A minibinder for S-adenosylmethionine decarboxylase proenzyme

The target is S-adenosylmethionine decarboxylase proenzyme from Alphaproteobacteria.

Target sequence: MNFLNKKNIIQNIEEYDLKDFKKNDYWGMHLIVDMENCKKRLIQDKDNIYNFSKNLVATIEMKPFGEPIIEYFATDNPKAAGFSLIQLIETSNISAHFADNSQSVFLDVFSCKSFIPKKVVEVAKNYFMPKKTTSKIILRGVE

Starting binder sequence: GGKFLQVSMPAEEAVKLAKEKLAEFKEKFKDKGLIVNVDLIYDPENGRPPLYVRYIEKDDDDDDDDEELEEALDARFEAQVEEIEAKAKQ

Here is the predicted structure of the unmutated complex.
């Protein structure tokens, strides 16, 4: 049982060397970014979310597959109410949920092509302006 | 508000135009209760126009939050310029 294999979970993205991604032949890299106390006027702005998706794809040098899908839903559930984003990319996907009432952003970037996690976090911070950000990397496709 | 779209242009022209439009629209919409910013996203390979003009309504009850937001958006624009200029040198 491999539940305690900490090499696949990187809690400090600043310490991860992308050379190890290729050296260990992982199938994919999954970056998880949680942001708190974001600017409400930015997480509730559909055009801001659209431009975030486009800037992020360009910044991590990915190729988008179609337009981003941005929908507001869960209006009968105050905890979950907010926009969701899905942007397909040729190497997998980007997804996020923007929770209005907690002013939170939950961002996932998953790709089989390596990318620089710090650039993702920088773009996200520039677009949603959180007071607190946490992130981790999960390396996918281990035996 | 107003969206401004350009079909394509070299990176240096995109930066110059974005700076000009940001200054123009900030002046045009001053005293209108709006925070004005330009998103500058240079991705010509994917056919995206590089400029997007944004209008955000000011919060009548919180001038300090408006100032913080406007300052942060200005910093975001400068970071976008730096990123594009770095890519153009590759």

All structures and changes in binding described here are computed predictions, and none has been checked by experiment.

(1) The first variant combines the binder mutations p.Lys3Val, p.Glu45Leu, p.Asn46Thr and p.Tyr52Arg, and is predicted to diminish binding. On the binder's third strand, Tyr52 hydrogen-bonds to target Asp47, whereas arginine bonds to target Asn51 and lies against target Tyr50. Loop residue 46 loses its contact with target Pro64, and positions 3 and 45 have no steady partner before or after. Contacts with target Asn48, Lys54 and Ala58 also lapse, so the cost may be spread over several sites. The starting design remains the running best.

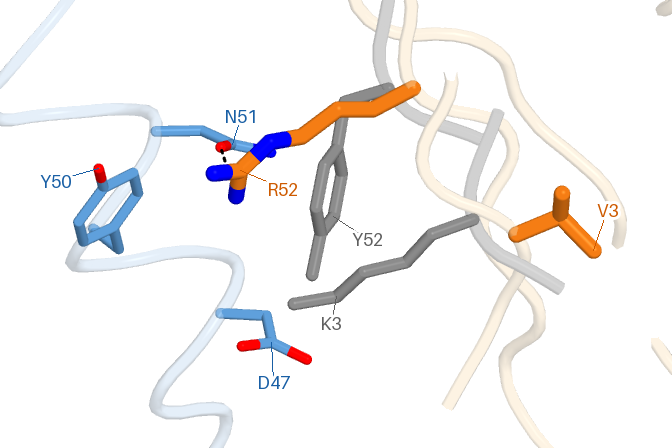
Mutations p.Tyr52Arg and p.Lys3Val with target Asp47, Tyr50 and Asn51, showing old side chains in gray, new ones in orange and target residues in blue. These views use one predicted model apiece and draw its polar contacts as dashes; the text follows the consensus of the predictions, so the two can differ.

(2) Pairing p.Ile41Lys with p.Leu73Ile is predicted to be very harmful. Binder Ile41, on the second strand, rests against target Asn51, Lys54 and Asn55, while binder Leu73, on the second helix, meets target Met129. The variant cannot be placed reliably on the target, so its new contacts are unknown. A positive charge beside target Lys54 is a plausible cause, though the two mutations are not separated.

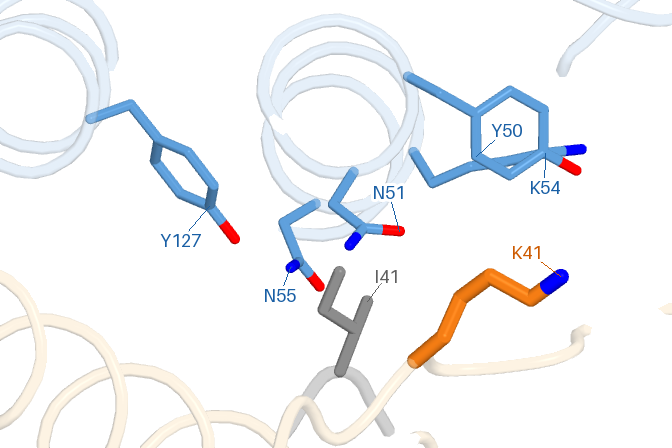
Mutation p.Ile41Lys near target Asn51, Lys54 and Asn55.

(3) Together, p.Asn37Met and p.Pro50Phe are predicted to boost binding. Neither strand position contacts the target steadily before or after, and the binder even gives up contacts with target Lys54, Ala58 and Pro64. The contacts therefore do not explain the gain. One possibility is a more stable sheet, since asparagine and proline are generally poor strand formers. Both mutations pass into the new running best.

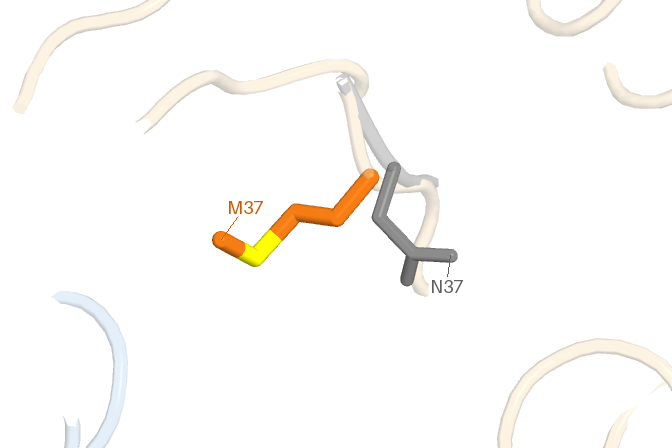
Mutation p.Asn37Met, with no target residue near enough to be drawn.

(4) A variant bearing p.Pro44Arg, p.Glu57Ser, p.Arg76Gln and p.Lys87His is predicted to diminish binding sharply. Binder Pro44 and Lys87 only graze the target, and binder Glu57 makes a backbone hydrogen bond with target Arg41. Arg76, on the binder's second helix, does more, hydrogen-bonding to target Asn48 and lying along target Asn126 and Tyr127. No dependable complex emerges. The shorter, neutral glutamine may be unable to do both jobs, but the other mutations could contribute.

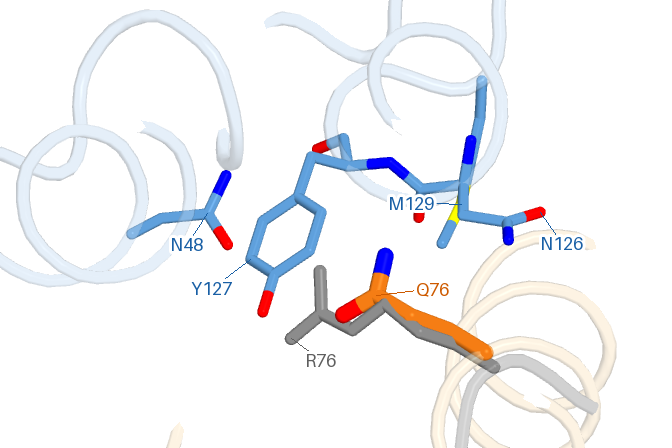
Mutation p.Arg76Gln, superimposed on the earlier design's pose, with target Asn48, Asn126 and Tyr127.

(5) On its own, p.Glu57Pro is predicted to be harmful. The backbone hydrogen bond from this third-strand position to target Arg41 survives, so no lost contact accounts for the result. Proline may strain the strand, or the missing negative charge may matter near the target's arginine.

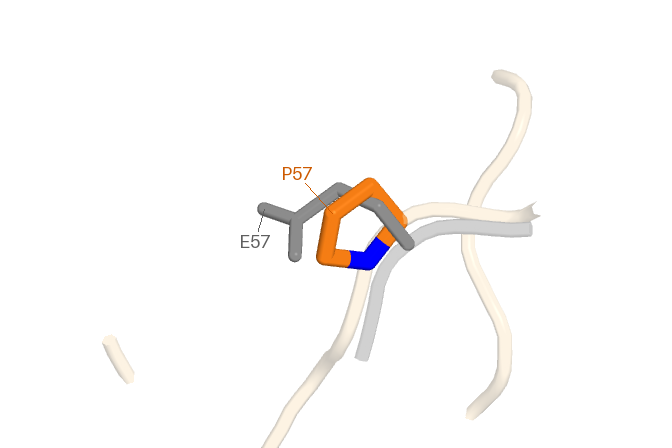
Mutation p.Glu57Pro, with no target residue within drawing range.

(6) The combination of p.Lys3Glu, p.Arg54Ala, p.Gln80Phe and p.Lys87Arg is predicted to be very harmful. Binder Ala54 still touches target Asp47 but lacks arginine's salt bridges to that residue and to target Asp45. On the second helix, binder Phe80 meets target Tyr127 without the hydrogen bond that glutamine supplies. Binder positions 3 and 87 lose only glancing contacts, while others with target Asn51, Met129 and Lys131 disappear elsewhere. A few new contacts apparently fail to compensate, and no single mutation can be blamed.

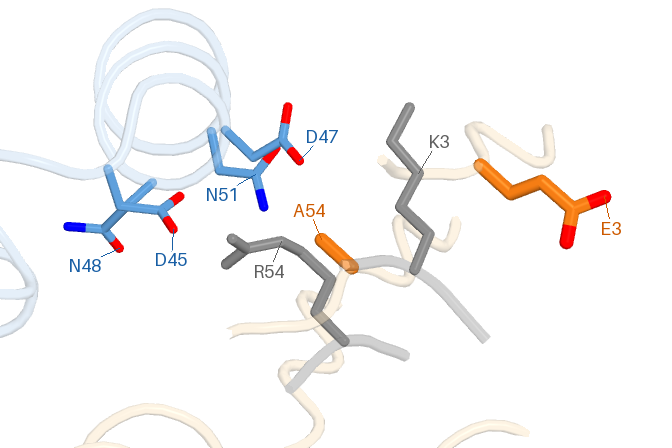
Mutations p.Arg54Ala and p.Lys3Glu with target Asp45, Asp47, Asn48 and Asn51.

(7) Tested alone, p.Glu45Leu is predicted to be harmless, leaving binding about the same. The glutamate in this binder loop has no steady partner, whereas leucine reaches target Pro64. The added nonpolar contact seems to be worth little, and the mutation is not kept.

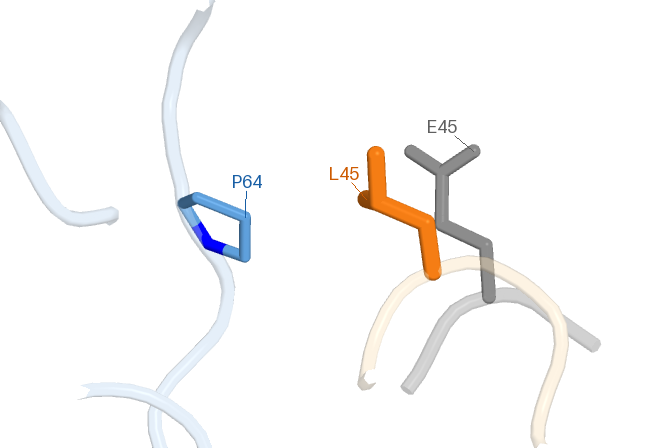
Mutation p.Glu45Leu beside target Pro64.

(8) Introducing p.Asp39Glu, p.Tyr42Leu, p.Arg76Asp and p.Gln80Ile is predicted to diminish binding greatly. In the running best, binder Asp39, Arg76 and Gln80 converge on target Tyr127 and between them hydrogen-bond to it and to target Asn48 and Asn51. Binder Tyr42 merely brushes target Ala58. The variant has no trustworthy bound structure. Lengthening one side chain, reversing the charge of another and making a third nonpolar probably dismantles this polar network.

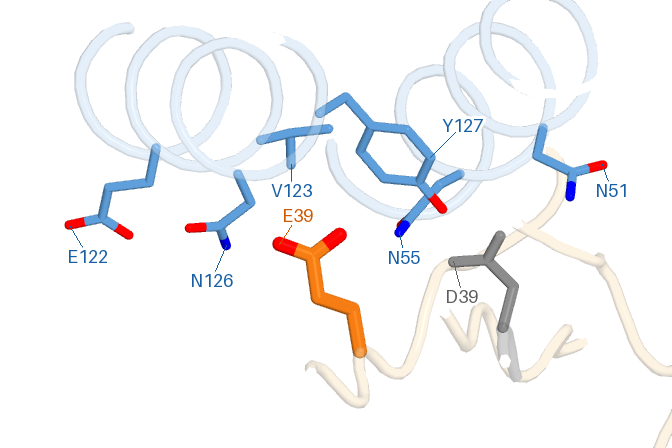
Mutation p.Asp39Glu, overlaid on the earlier design's pose, with target Asn51, Asn55, Asn126 and Tyr127.

(9) The pair p.Glu57Gln and p.Asp66Glu is predicted to be harmful. Both positions keep their links to target Arg41, a backbone hydrogen bond from 57 and a salt bridge from 66. The neighboring binder Asp65, however, loses its own salt bridge to that arginine. Even conservative changes of charge and length may disturb a cluster that shares one partner.

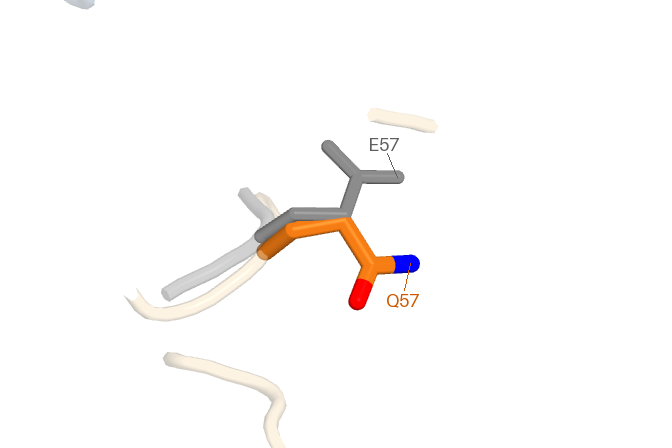
Mutation p.Glu57Gln, with no target residue close enough to appear.

(10) The mutation p.Leu69Ile is predicted to be harmless, with no clear benefit. This second-helix side chain exchanges target Leu42 and Met129 for target Lys39. Binder Asp65 also settles against that lysine, while binder Glu68 loses a salt bridge to target Lys131. Gains and losses appear to cancel, and the running best keeps leucine.

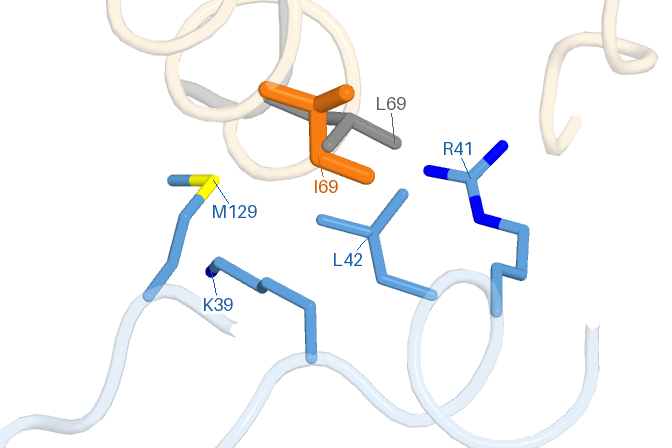
Mutation p.Leu69Ile among target Lys39, Arg41, Leu42 and Met129.

(11) By itself, p.Arg54Ser is predicted to be helpful. Serine stays against target Asp47 but gives up the salt bridges to target Asp45 and Asp47. The backbone of binder Gly1 now hydrogen-bonds to target Asp45, binder Met37 reaches target Asn48, and binder Glu45 meets target Pro64, although some contacts with target Met129 and Lys131 go. A small polar residue may let the surfaces fit better, and salt bridges do not always repay the cost of stripping water from their charges. This variant becomes the running best.

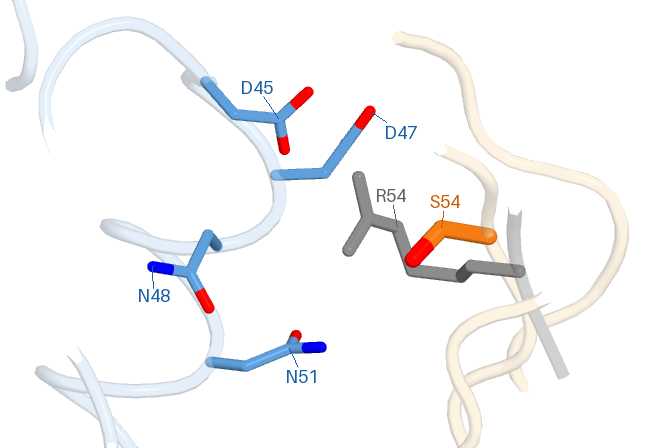
Mutation p.Arg54Ser facing target Asp45, Asp47, Asn48 and Asn51.

(12) The single mutation p.Asp66Asn is predicted to be harmless, with binding essentially unchanged. A hydrogen bond replaces the salt bridge to target Arg41, suggesting that a neutral polar group of similar size suffices at this helix position. The running best stays as it is.

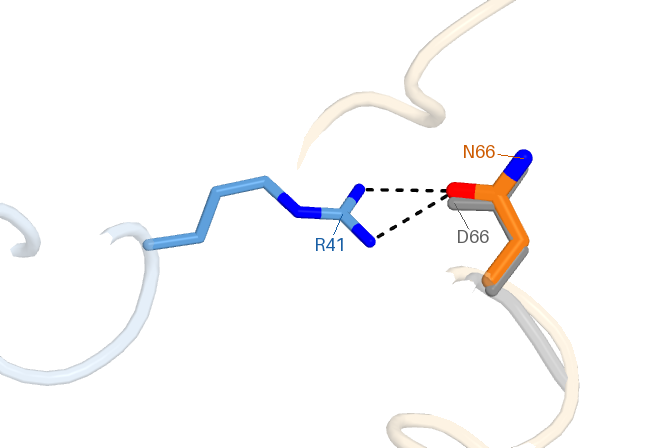
Mutation p.Asp66Asn next to target Arg41.

(13) Combining p.Tyr52Ile and p.Arg76Phe is predicted to diminish binding severely. Binder Tyr52 lies against target Tyr50 and Asn51 in the running best, and binder Arg76 bonds to target Asn48. Neither replacement side chain can form hydrogen bonds, which may suit this asparagine-rich surface poorly. The modelled complex is too uncertain to show new contacts.

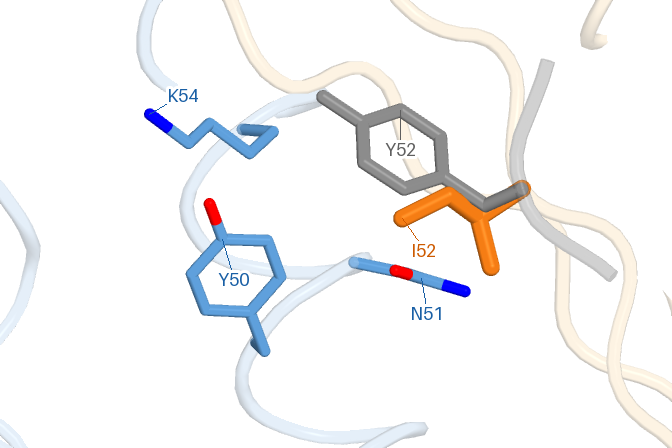
Mutation p.Tyr52Ile, placed on the earlier design's pose, with target Tyr50, Asn51 and Lys54.

(14) A variant with p.Met37Arg and p.Tyr55Phe is predicted to be harmful. Binder Arg37 keeps methionine's contact with target Asn48 and trades the one with target Asp47 for a salt bridge to target Asp45. That aspartate loses its hydrogen bond with binder Gly1 and its faint contact with binder position 55, and binder Ile56 parts from target Arg41. The new ion pair apparently does not cover these losses.

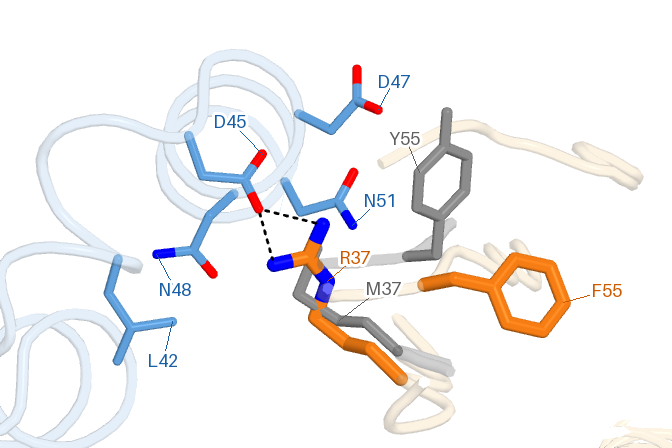
Mutations p.Met37Arg and p.Tyr55Phe near target Asp45, Asp47 and Asn48.

(15) Together, p.Glu45Lys, p.Tyr55Trp, p.Asp59Gly and p.Gln80Arg are predicted to be very harmful. Binder position 80 moves its hydrogen bond from target Tyr127 to target Asn55, which binder Ile41 no longer touches. Binder Lys45 leaves target Pro64, positions 55 and 59 stay marginal, and binder Gly1 and Met37 lose contacts while a few others form. Disruption around target Tyr127 and Asn55 is one plausible cause among several.

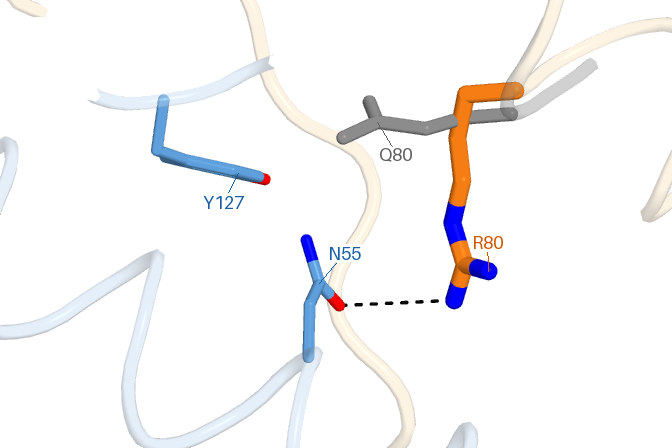
Mutation p.Gln80Arg with target Asn55 and Tyr127.

(16) The set p.Gly1Tyr, p.Glu45Val, p.Glu57Gln and p.Ala72Met is predicted to diminish binding. On the second helix, binder Met72 adds target Asn126 to alanine's contact with target Met129, and binder positions 45 and 57 keep their partners. Binder Tyr1, however, loses the backbone bond to target Asp45 and only skims target Asp47, while binder Met37 leaves target Asn48. These losses, perhaps with the missing charge at 57, seem to outweigh the added contact.

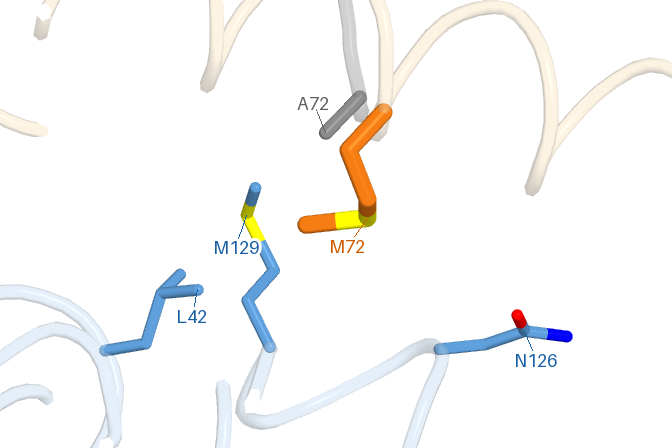
Mutation p.Ala72Met near target Leu42, Asn126 and Met129.

(17) Pairing p.Glu57Ala with p.Arg76Ser is predicted to be very harmful. Alanine could in principle keep the backbone bond to target Arg41, but serine is probably too short to span target Asn48, Asn126 and Tyr127 as arginine does. No reliable binding arrangement is found, so this remains an inference from the old contacts.

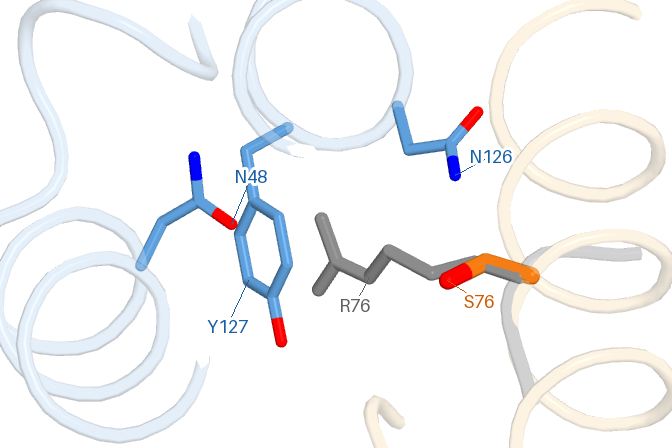
Mutation p.Arg76Ser, superimposed on the earlier design's pose, with target Asn48, Asn126 and Tyr127.

(18) A variant bearing p.Leu22Phe, p.Tyr52His, p.Asp66Asn and p.Leu69Ile is predicted to boost binding. Binder His52 touches target Asp47 and adds a hydrogen bond to target Asn51. It leaves target Tyr50, and binder Phe50 now rests against that residue and target Lys54. Binder Asn66 hydrogen-bonds to target Arg41 and binder Ile69 meets target Lys39, as when each is tested alone with little effect. This points tentatively to the compact, polar histidine, although Phe22, on the binder's first helix and without a steady target contact, could act through the fold. All four mutations enter the running best.

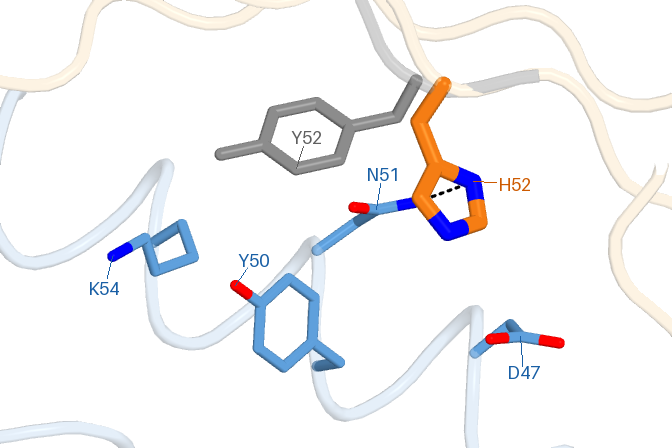
Mutation p.Tyr52His with target Asp47, Tyr50, Asn51 and Lys54.

(19) The combination of p.Phe50Trp, p.Glu57Asp, p.Glu68Lys and p.Arg76Tyr is predicted to diminish binding sharply. Binder Glu68 forms a salt bridge with target Lys39, which lysine would be expected to repel. Tyrosine is unlikely to reproduce the hydrogen bonds from binder Arg76 to target Asn48 and the backbone of target Asn126. With no credible model of this complex, neither these effects nor those at positions 50 and 57 can be resolved, and the variant is dropped.

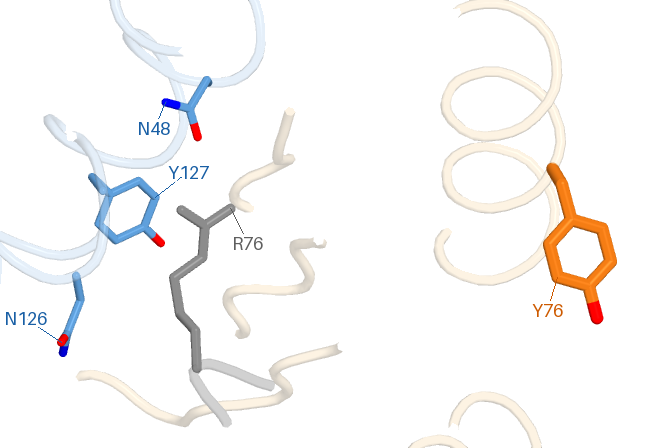
Mutation p.Arg76Tyr, overlaid on the earlier design's pose, with target Asn48, Asn126 and Tyr127.

The best design overall is variant 18, which carries p.Leu22Phe, p.Asn37Met, p.Pro50Phe, p.Tyr52His, p.Arg54Ser, p.Asp66Asn and p.Leu69Ile. It is predicted to bind far better than the starting design, and its interface is modelled with confidence.

Final binder sequence: GGKFLQVSMPAEEAVKLAKEKFAEFKEKFKDKGLIVMVDLIYDPENGRPFLHVSYIEKDDDDDDDNEEIEEALDARFEAQVEEIEAKAKQ

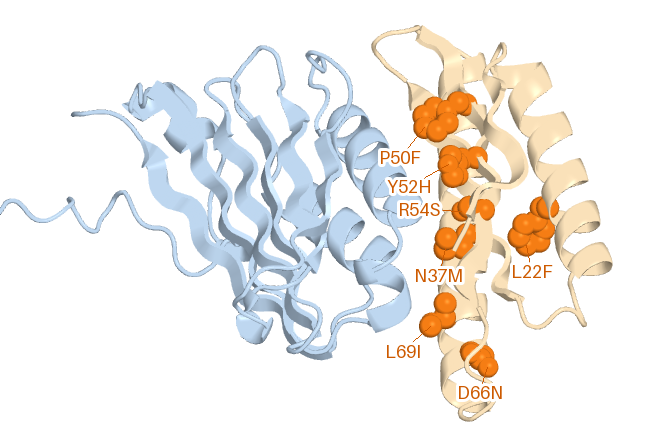
The whole final complex, with the target in pale blue, the binder in pale orange and side chains that differ from the start as orange spheres.

The predictions favor a binder that meets target Asn48, Asn51, Asn126 and Tyr127 with well-placed polar groups, supplied here by binder Asp39, His52, Arg76 and Gln80. Every variant that replaces Asp39, Arg76 or Gln80 fares far worse, though always in the company of other mutations. Beside this network, the favored design lays the nonpolar binder residues Ile41 and Phe50 against the target helix bearing Tyr50, Lys54 and Asn55.

Opposite target Asp45 and Asp47, the predictions prefer a small serine to arginine at binder position 54 and, less certainly, favor methionine at 37 and glycine at 1. Opposite target Lys39 and Arg41, they favor keeping the acidic binder residues Glu57, Asp65 and Glu68, while position 66 accepts aspartate or asparagine and position 69 leucine or isoleucine. They argue against proline at binder position 57, probably against lysine at 41, and against adding a salt bridge or bulk at the expense of existing hydrogen bonds.